Substitutions in an antibody against a Frankiaceae dehydratase

The surface covered by this antibody Fv consisted of two helical stretches and a short tail. One stretch was rich in acidic residues, while the other offered alanines and a leucine alongside arginine. They belonged to a putative pterin-4-alpha-carbinolamine dehydratase from Frankiaceae. All structures and outcomes here came from a structure prediction model, and real binding may differ.

Target sequence: MPTKLDTAEVTDALAALPGWLGDADRIQLRIMVDGDEADAISAEVMRTADEMDHHPVIDRGPGTVTFTVWTHSVGGVTNLDIELARRISALLRAAGVSY

Starting antibody: VH: EVQLVESGGGLVQPGRSLRLSCTASGFTFSSYFMDWVRQAPGKGLEWVAEIWSKSRGGHTEYAESVKGRFTISRDDSKSIVYLQMNSLRTEDTALYYCTRTKLILLKDDLKRFMDVWGKGTTVTVSS VL: DIQMTQSPSSVSASVGDRVTITCRASQSILELLNWYQQKPGKAPKLLIYKASTLQSGVPSRFSGSGSGTDFTLTISSLQPEDFASYFCQQVWIPPWTFGGGTKVEME

Co-folded model of the target and the binder:
Amino acid sequence: MPTKLDTAEVTDALAALPGWLGDADRIQLRIMVDGDEADAISAEVMRTADEMDHHPVIDRGPGTVTFTVWTHSVGGVTNLDIELARRISALLRAAGVSY
Amino acid sequence: EVQLVESGGGLVQPGRSLRLSCTASGFTFSSYFMDWVRQAPGKGLEWVAEIWSKSRGGHTEYAESVKGRFTISRDDSKSIVYLQMNSLRTEDTALYYCTRTKLILLKDDLKRFMDVWGKGTTVTVSS
Amino acid sequence: DIQMTQSPSSVSASVGDRVTITCRASQSILELLNWYQQKPGKAPKLLIYKASTLQSGVPSRFSGSGSGTDFTLTISSLQPEDFASYFCQQVWIPPWTFGGGTKVEME
Repeated sequence: MPTKLDTAEVTDALAALPGWLGDADRIQLRIMVDGDEADAISAEVMRTADEMDHHPVIDRGPGTVTFTVWTHSVGGVTNLDIELARRISALLRAAGVSY
Repeated sequence: EVQLVESGGGLVQPGRSLRLSCTASGFTFSSYFMDWVRQAPGKGLEWVAEIWSKSRGGHTEYAESVKGRFTISRDDSKSIVYLQMNSLRTEDTALYYCTRTKLILLKDDLKRFMDVWGKGTTVTVSS
Repeated sequence: DIQMTQSPSSVSASVGDRVTITCRASQSILELLNWYQQKPGKAPKLLIYKASTLQSGVPSRFSGSGSGTDFTLTISSLQPEDFASYFCQQVWIPPWTFGGGTKVEME
């Protein structure tokens, strides 16, 4: 079972995750993307999540996609969430999507 | 005809600087990511740097071996990408290729590849 | 960084031979792998992208397969123009690392 990170640990992790915001309960990234690109990036993120067996909540808004990550079983952010966030950021760089 | 032409290579001493240029023609330069890839004599390919199109944020990425010493930039009005190389070392000796990176991001599909390469310009760093 | 280990480093083959080149990633890169051909004195040329898709104009004797960490480039019947070096490249996580290359040369 992953262990919930405290506030200081999440703050330190977020310093290495540009664009990601949040606290010990959840972390989140919003990107400006729409249409077919939004669909494609969401699908690639879910493939990454499947490999980890750990998934974000993906919300589609007007011209945006928002990734929200936390570990349900512990009610907060764990190292699994930090790693998923890191992989999402790497994918965005591969796809040429600013965040 | 899509074309990339590198220039600015030469023989320089360690610790000195050199600026490479890559002139693009035959395509909408401002819409593409551009990369530098180098190949040391008798060796394989090493990715060096990338600059995004300005419409996607103009971000830059560097290989760790050159970070802090090399700077990639672009001038979209002239269709030129530059590589400023400072504090050159003997291990920077290589043929430097300019590349165009094509990016396809469609539903359920991400593709990224270097579809156009220049002929390269040679940089030799030697005492 | 993702390391790409390519094997063999060289292979001697004759026209008509089936040639297989492998590329192994140090961690999963899904299908985000490209193959390039480089003839002596020339710039690299894209052959295959996303593990298995042939670039326009590439002969059908070239094929790519694999996902995750293990990838293969196959030349089903080697032709004289196929004697060259071949490089894989991962495009999942920057830096966009290349394999060390495989030289295919005439026996």

Numbering is sequential along each chain, and antibody residues are labelled heavy or light. Each mutant was made from the best design so far, called the template, and compared with it.

The first substitution, heavy L110D, replaced a CDR-H3 leucine that rested against target E44 and A95. The mutant's engagement with the target was predicted to fade. The model could not place it reliably, so its contacts were unknown. Aspartate probably suited the site poorly because it removed nonpolar surface and brought a negative charge near target E44.

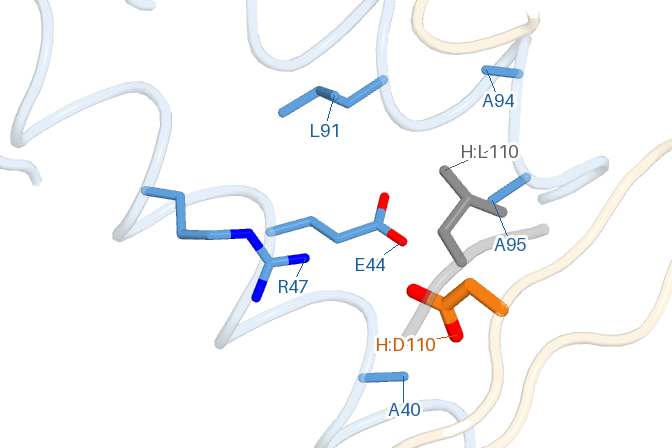
Heavy L110D near target E44 and A95, with the old side chain in gray, the new one in orange and target residues in blue. Dashes in these pictures mark polar contacts in a single prediction; the discussion ignores those that don't recur across predictions.

Heavy G57R added a long, positive side chain in CDR-H2, where glycine had only grazed target S98. Predicted affinity stood about level with that of the template, which was retained. The arginine found no stable partner. Heavy W52 gained contact with target S98 while heavy R56 and H59 lost their hydrogen bonds to it, changes that may have offset each other.

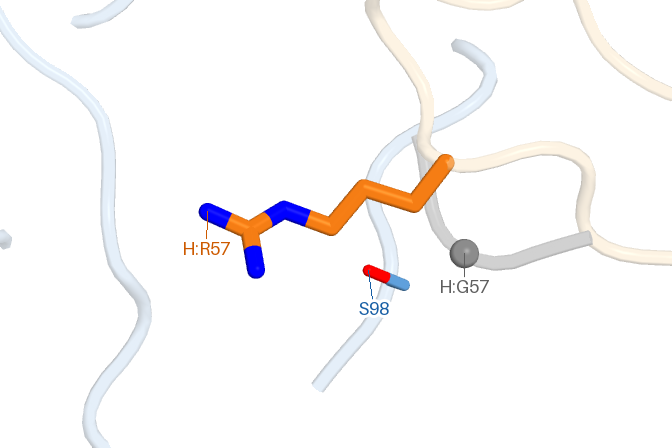
Heavy G57R beside target S98.

Heavy L105I moved the branch point of a CDR-H3 side chain that lay against target E37, A40 and A95. Tighter binding was computed, and this mutant became the template. Isoleucine kept only the contact with target E37, but light K50 gained a salt bridge to target E44. The benefit may therefore have come indirectly, through a small shift in how the antibody sat.

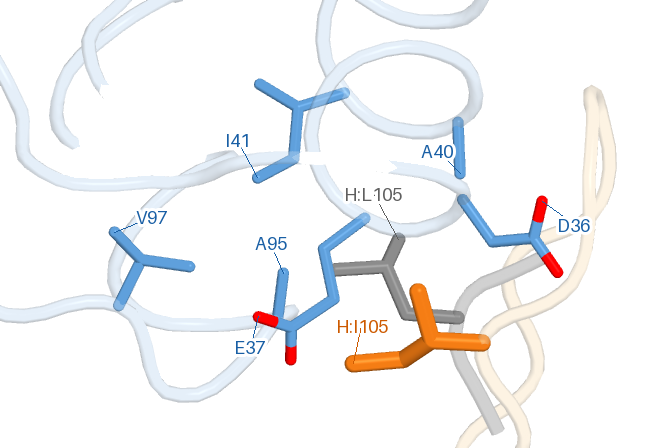
Heavy L105I among target E37, A40, A95 and their neighbours.

Heavy L110Y put an aromatic ring in place of the leucine, which by now leaned on target A95. In the model, this hurt binding badly, and no dependable bound arrangement emerged. Together with the aspartate result, it suggested that the position needed a nonpolar side chain of moderate size, with tyrosine probably too bulky.

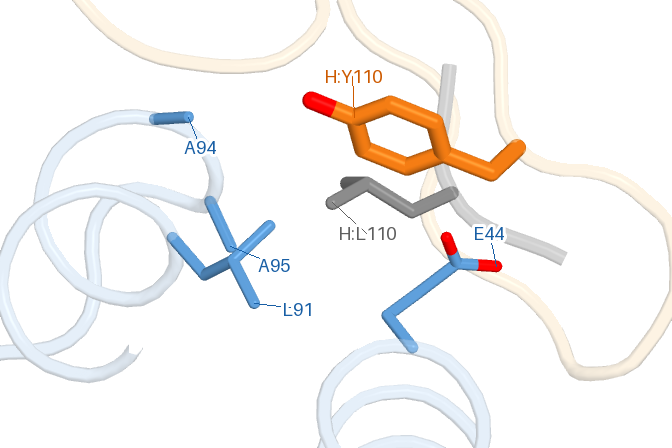
Heavy L110Y with target E44, L91, A94 and A95.

Heavy H59T shortened a CDR-H2 residue that formed a hydrogen bond with target S98. Engagement was expected to remain roughly steady, and histidine stayed. Threonine merely brushed the serine, which implied that the hydrogen bond was worth little, perhaps because water could satisfy the same groups.

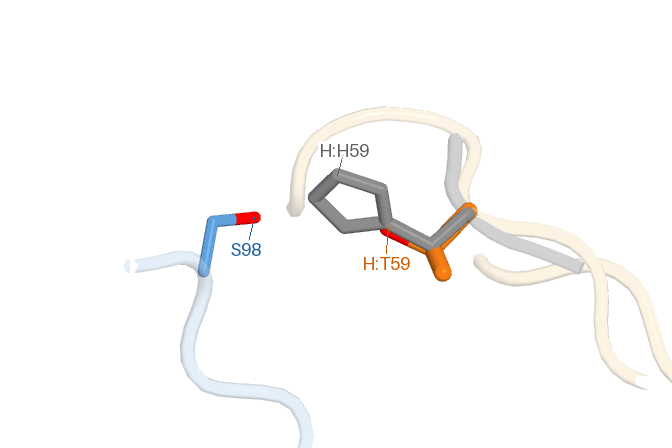
Heavy H59T beside target S98.

In CDR-L1, light L30R replaced a leucine lying across target R47, T48 and E51. Modelled affinity stood close to the template's, so leucine remained. Arginine made salt bridges with target E44 and E51 and a hydrogen bond with T48, but also pressed against the positive target R47. Among other shifts, light S28 lost its bond to target E51 and light K50 its bridge to target E44. The arginine seemed largely to have taken over partners that were already engaged.

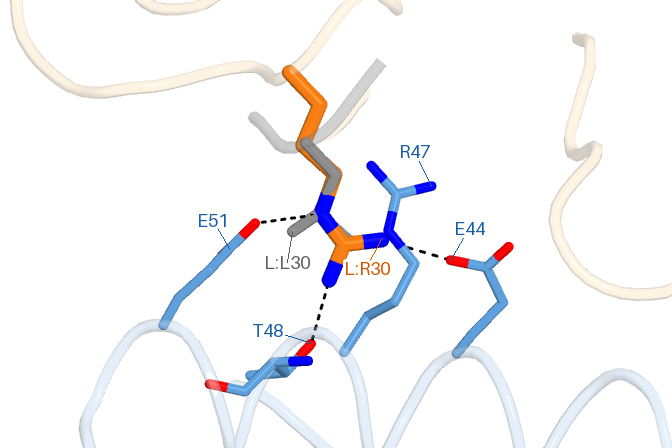
Light L30R with target E44, R47, T48 and E51.

Heavy W52F reduced the CDR-H2 ring system that covered target R93, G96 and V97. Much weaker binding was computed, and the model could not settle on a trustworthy complex. Although phenylalanine is also aromatic, it probably lacked the breadth to span the helix end and the backbone left exposed by the target's glycine.

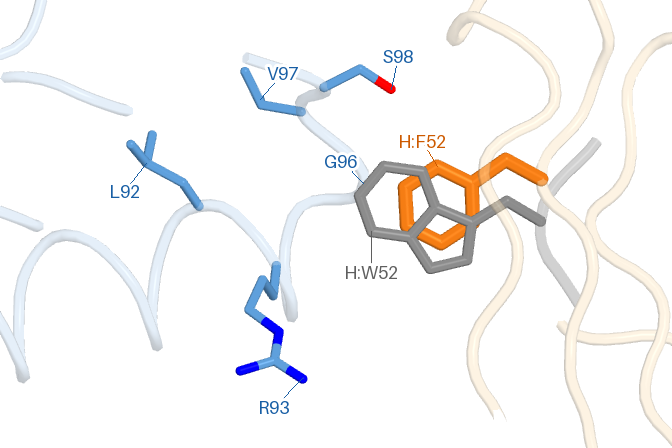
Heavy W52F near target R93, G96 and V97.

Heavy K107R exchanged one positive residue for another in CDR-H3, where lysine touched target D39. The substitution neither clearly helped nor hurt predicted binding and was set aside. Arginine's backbone formed a hydrogen bond with that of target A40. Such a bond requires no particular side chain, so the larger charged group apparently added little.

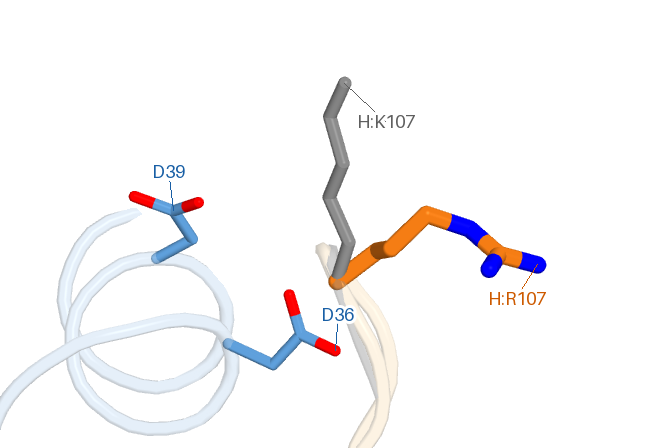
Heavy K107R with target D36 and D39.

Heavy R56H altered a well-connected CDR-H2 residue. The arginine formed a salt bridge with target E37, lay against G96, hydrogen-bonded to the backbone of target A95 and G96, and bonded to target S98 through its own backbone. The mutant's engagement was predicted to weaken, and its position on the target was uncertain. Histidine, shorter and mostly neutral, probably could not link the acidic helix to the tail.

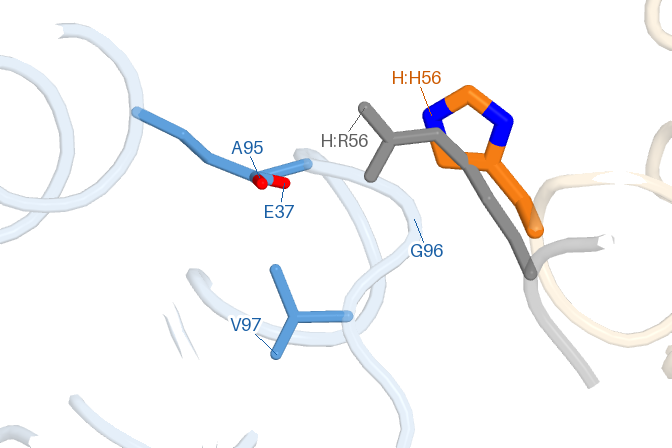
Heavy R56H with target E37, A95, G96 and V97.

Light W96A removed a CDR-L3 ring that sat against target A94. Predicted affinity fell below that of the template. The new alanine made no lasting contact with the target, presumably because a methyl group could not reach across the space that tryptophan had filled.

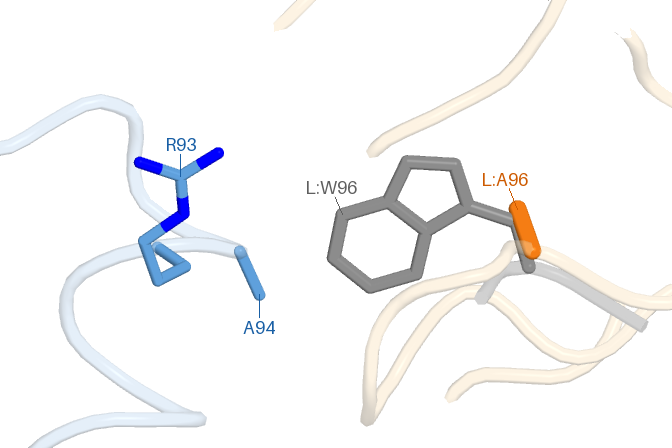
Light W96A near target R93 and A94.

Heavy L106N placed a polar amide in CDR-H3, where leucine only skimmed target D36 and A40. The calculation gave tighter binding, and the substitution joined heavy L105I in the template. Asparagine touched the same residues just as lightly, so the contacts did not explain the gain. A polar residue may simply have suited this loosely contacting part of the loop.

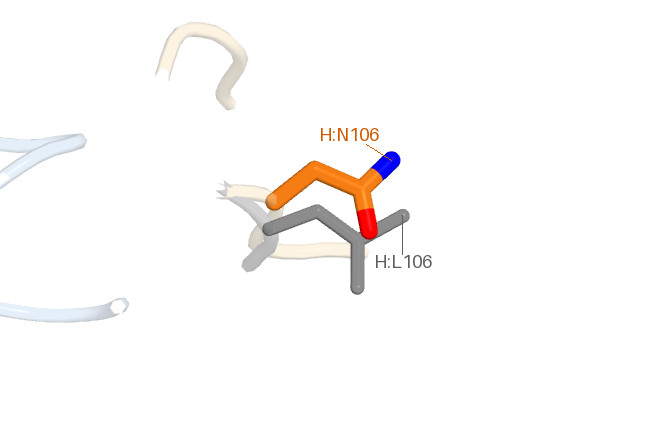
Heavy L106N, with no target residue close enough to be drawn.

Light P94L replaced a CDR-L3 proline that rested on target R93. This helped modelled binding and was carried forward. Leucine lay against the same residue, and heavy R112 gained a hydrogen bond to the backbone of target R93. Releasing proline's constraint on the loop may have let both chains settle around the helix end.

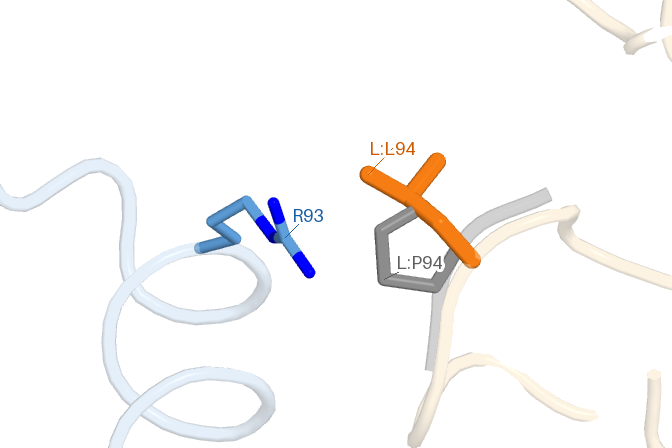
Light P94L beside target R93.

Heavy R112K changed that CDR-H3 arginine, which contacted target A94 and hydrogen-bonded to the backbone of both R93 and A94. Engagement was predicted to fade sharply. Lysine kept the interactions with target A94 but lost the bond to R93, and heavy D108 lost contact with target A43. Positive charge alone was apparently insufficient, perhaps because arginine's flat tip can donate hydrogen bonds over a wider span.

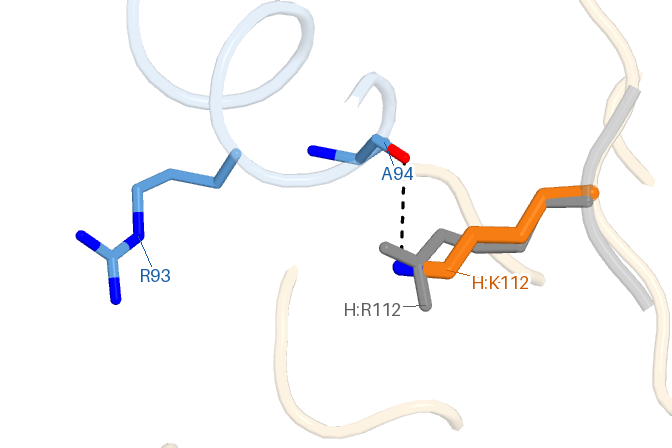
Heavy R112K with target R93 and A94.

Light L32F enlarged a CDR-L1 leucine that had no consistent contact with the target. Computed affinity stood above the template's, and the mutant took its place. The ring reached target E44 and L91, probably filling a gap. Backbone hydrogen bonds also appeared from heavy K107 to target A40 and from heavy L110 to target E44. Heavy D108 lost contact with target A43 and heavy R112 its bond to target R93, so those same losses were unlikely to be the whole explanation for the lysine result.

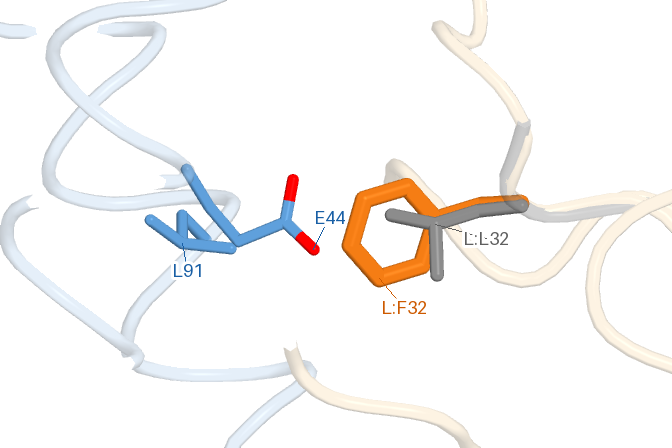
Light L32F with target E44 and L91.

Light S28D introduced an acid in CDR-L1, where serine hydrogen-bonded to target E51. Far weaker binding was computed. Aspartate still touched the glutamate, but two negative charges now sat together in place of a hydrogen bond, making repulsion the likely cause. The backbone bond from heavy L110 to target E44 also disappeared.

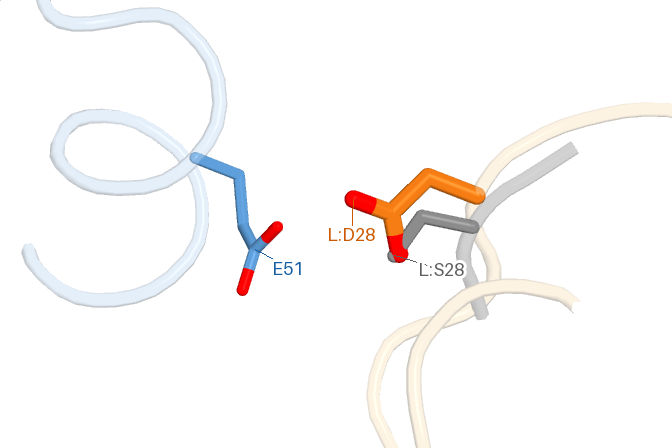
Light S28D beside target E51.

Heavy L103V shortened a CDR-H3 leucine in faint contact with target A94, A95 and G96. This greatly hurt predicted binding. Valine settled against target A95, and heavy R112 regained its bond to target R93. However, heavy R56 lost its bond to target A95 and its close fit against G96, and heavy K107 lost its bond to target A40. Branching next to the backbone may have reshaped the loop and disturbed its neighbours.

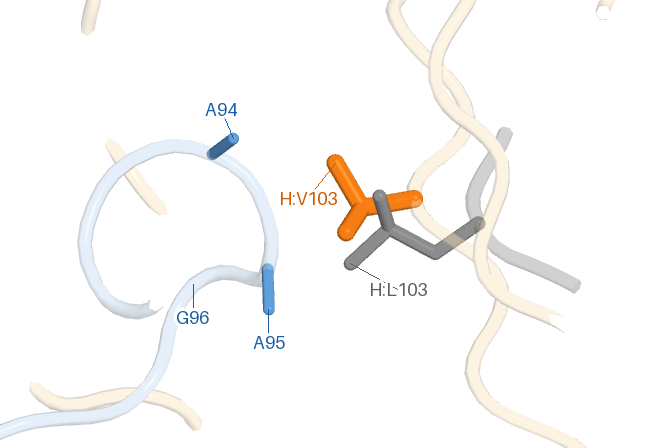
Heavy L103V with target A94, A95 and G96.

The best design overall carried heavy L105I and L106N together with light L32F and P94L. It was predicted to bind far better than the starting antibody, and its interface was modelled with confidence.

Final antibody: VH: EVQLVESGGGLVQPGRSLRLSCTASGFTFSSYFMDWVRQAPGKGLEWVAEIWSKSRGGHTEYAESVKGRFTISRDDSKSIVYLQMNSLRTEDTALYYCTRTKLIINKDDLKRFMDVWGKGTTVTVSS VL: DIQMTQSPSSVSASVGDRVTITCRASQSILEFLNWYQQKPGKAPKLLIYKASTLQSGVPSRFSGSGSGTDFTLTISSLQPEDFASYFCQQVWILPWTFGGGTKVEME

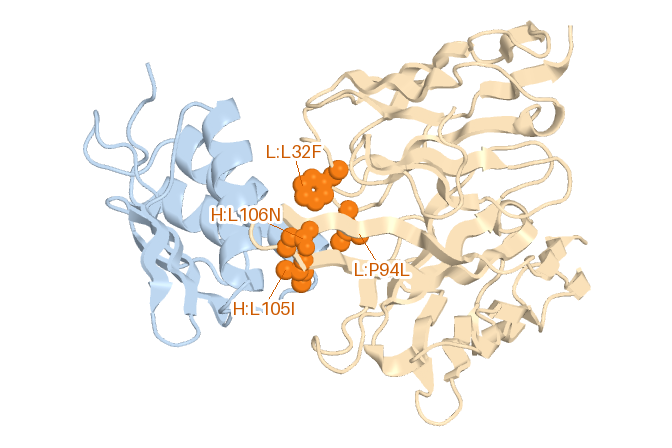
The whole final complex, with the target in pale blue, the antibody in pale orange and side chains that differ from the start as orange spheres.

Around target R93 to V97, the predictions favored broad rings and long hydrogen-bond donors: tryptophan at heavy 52 and light 96, and arginine at heavy 56 and 112. Aliphatic shape mattered too, with leucine preferred at heavy 103, heavy 110 and light 94, and isoleucine at heavy 105. Along the acidic helix, they favored phenylalanine at light 32 to reach target E44 and L91, neutral serine at light 28 facing target E51, and asparagine at the peripheral heavy 106.

The changes to avoid were acids beside target E44 or E51, a bulky ring at heavy 110, and smaller substitutes for the key tryptophans, arginines and heavy L103, even conservative ones. New arginines at heavy 57, heavy 107 and light 30 brought no clear predicted gain, suggesting that this surface, for all its acidic residues, rewarded close fit more than added positive charge.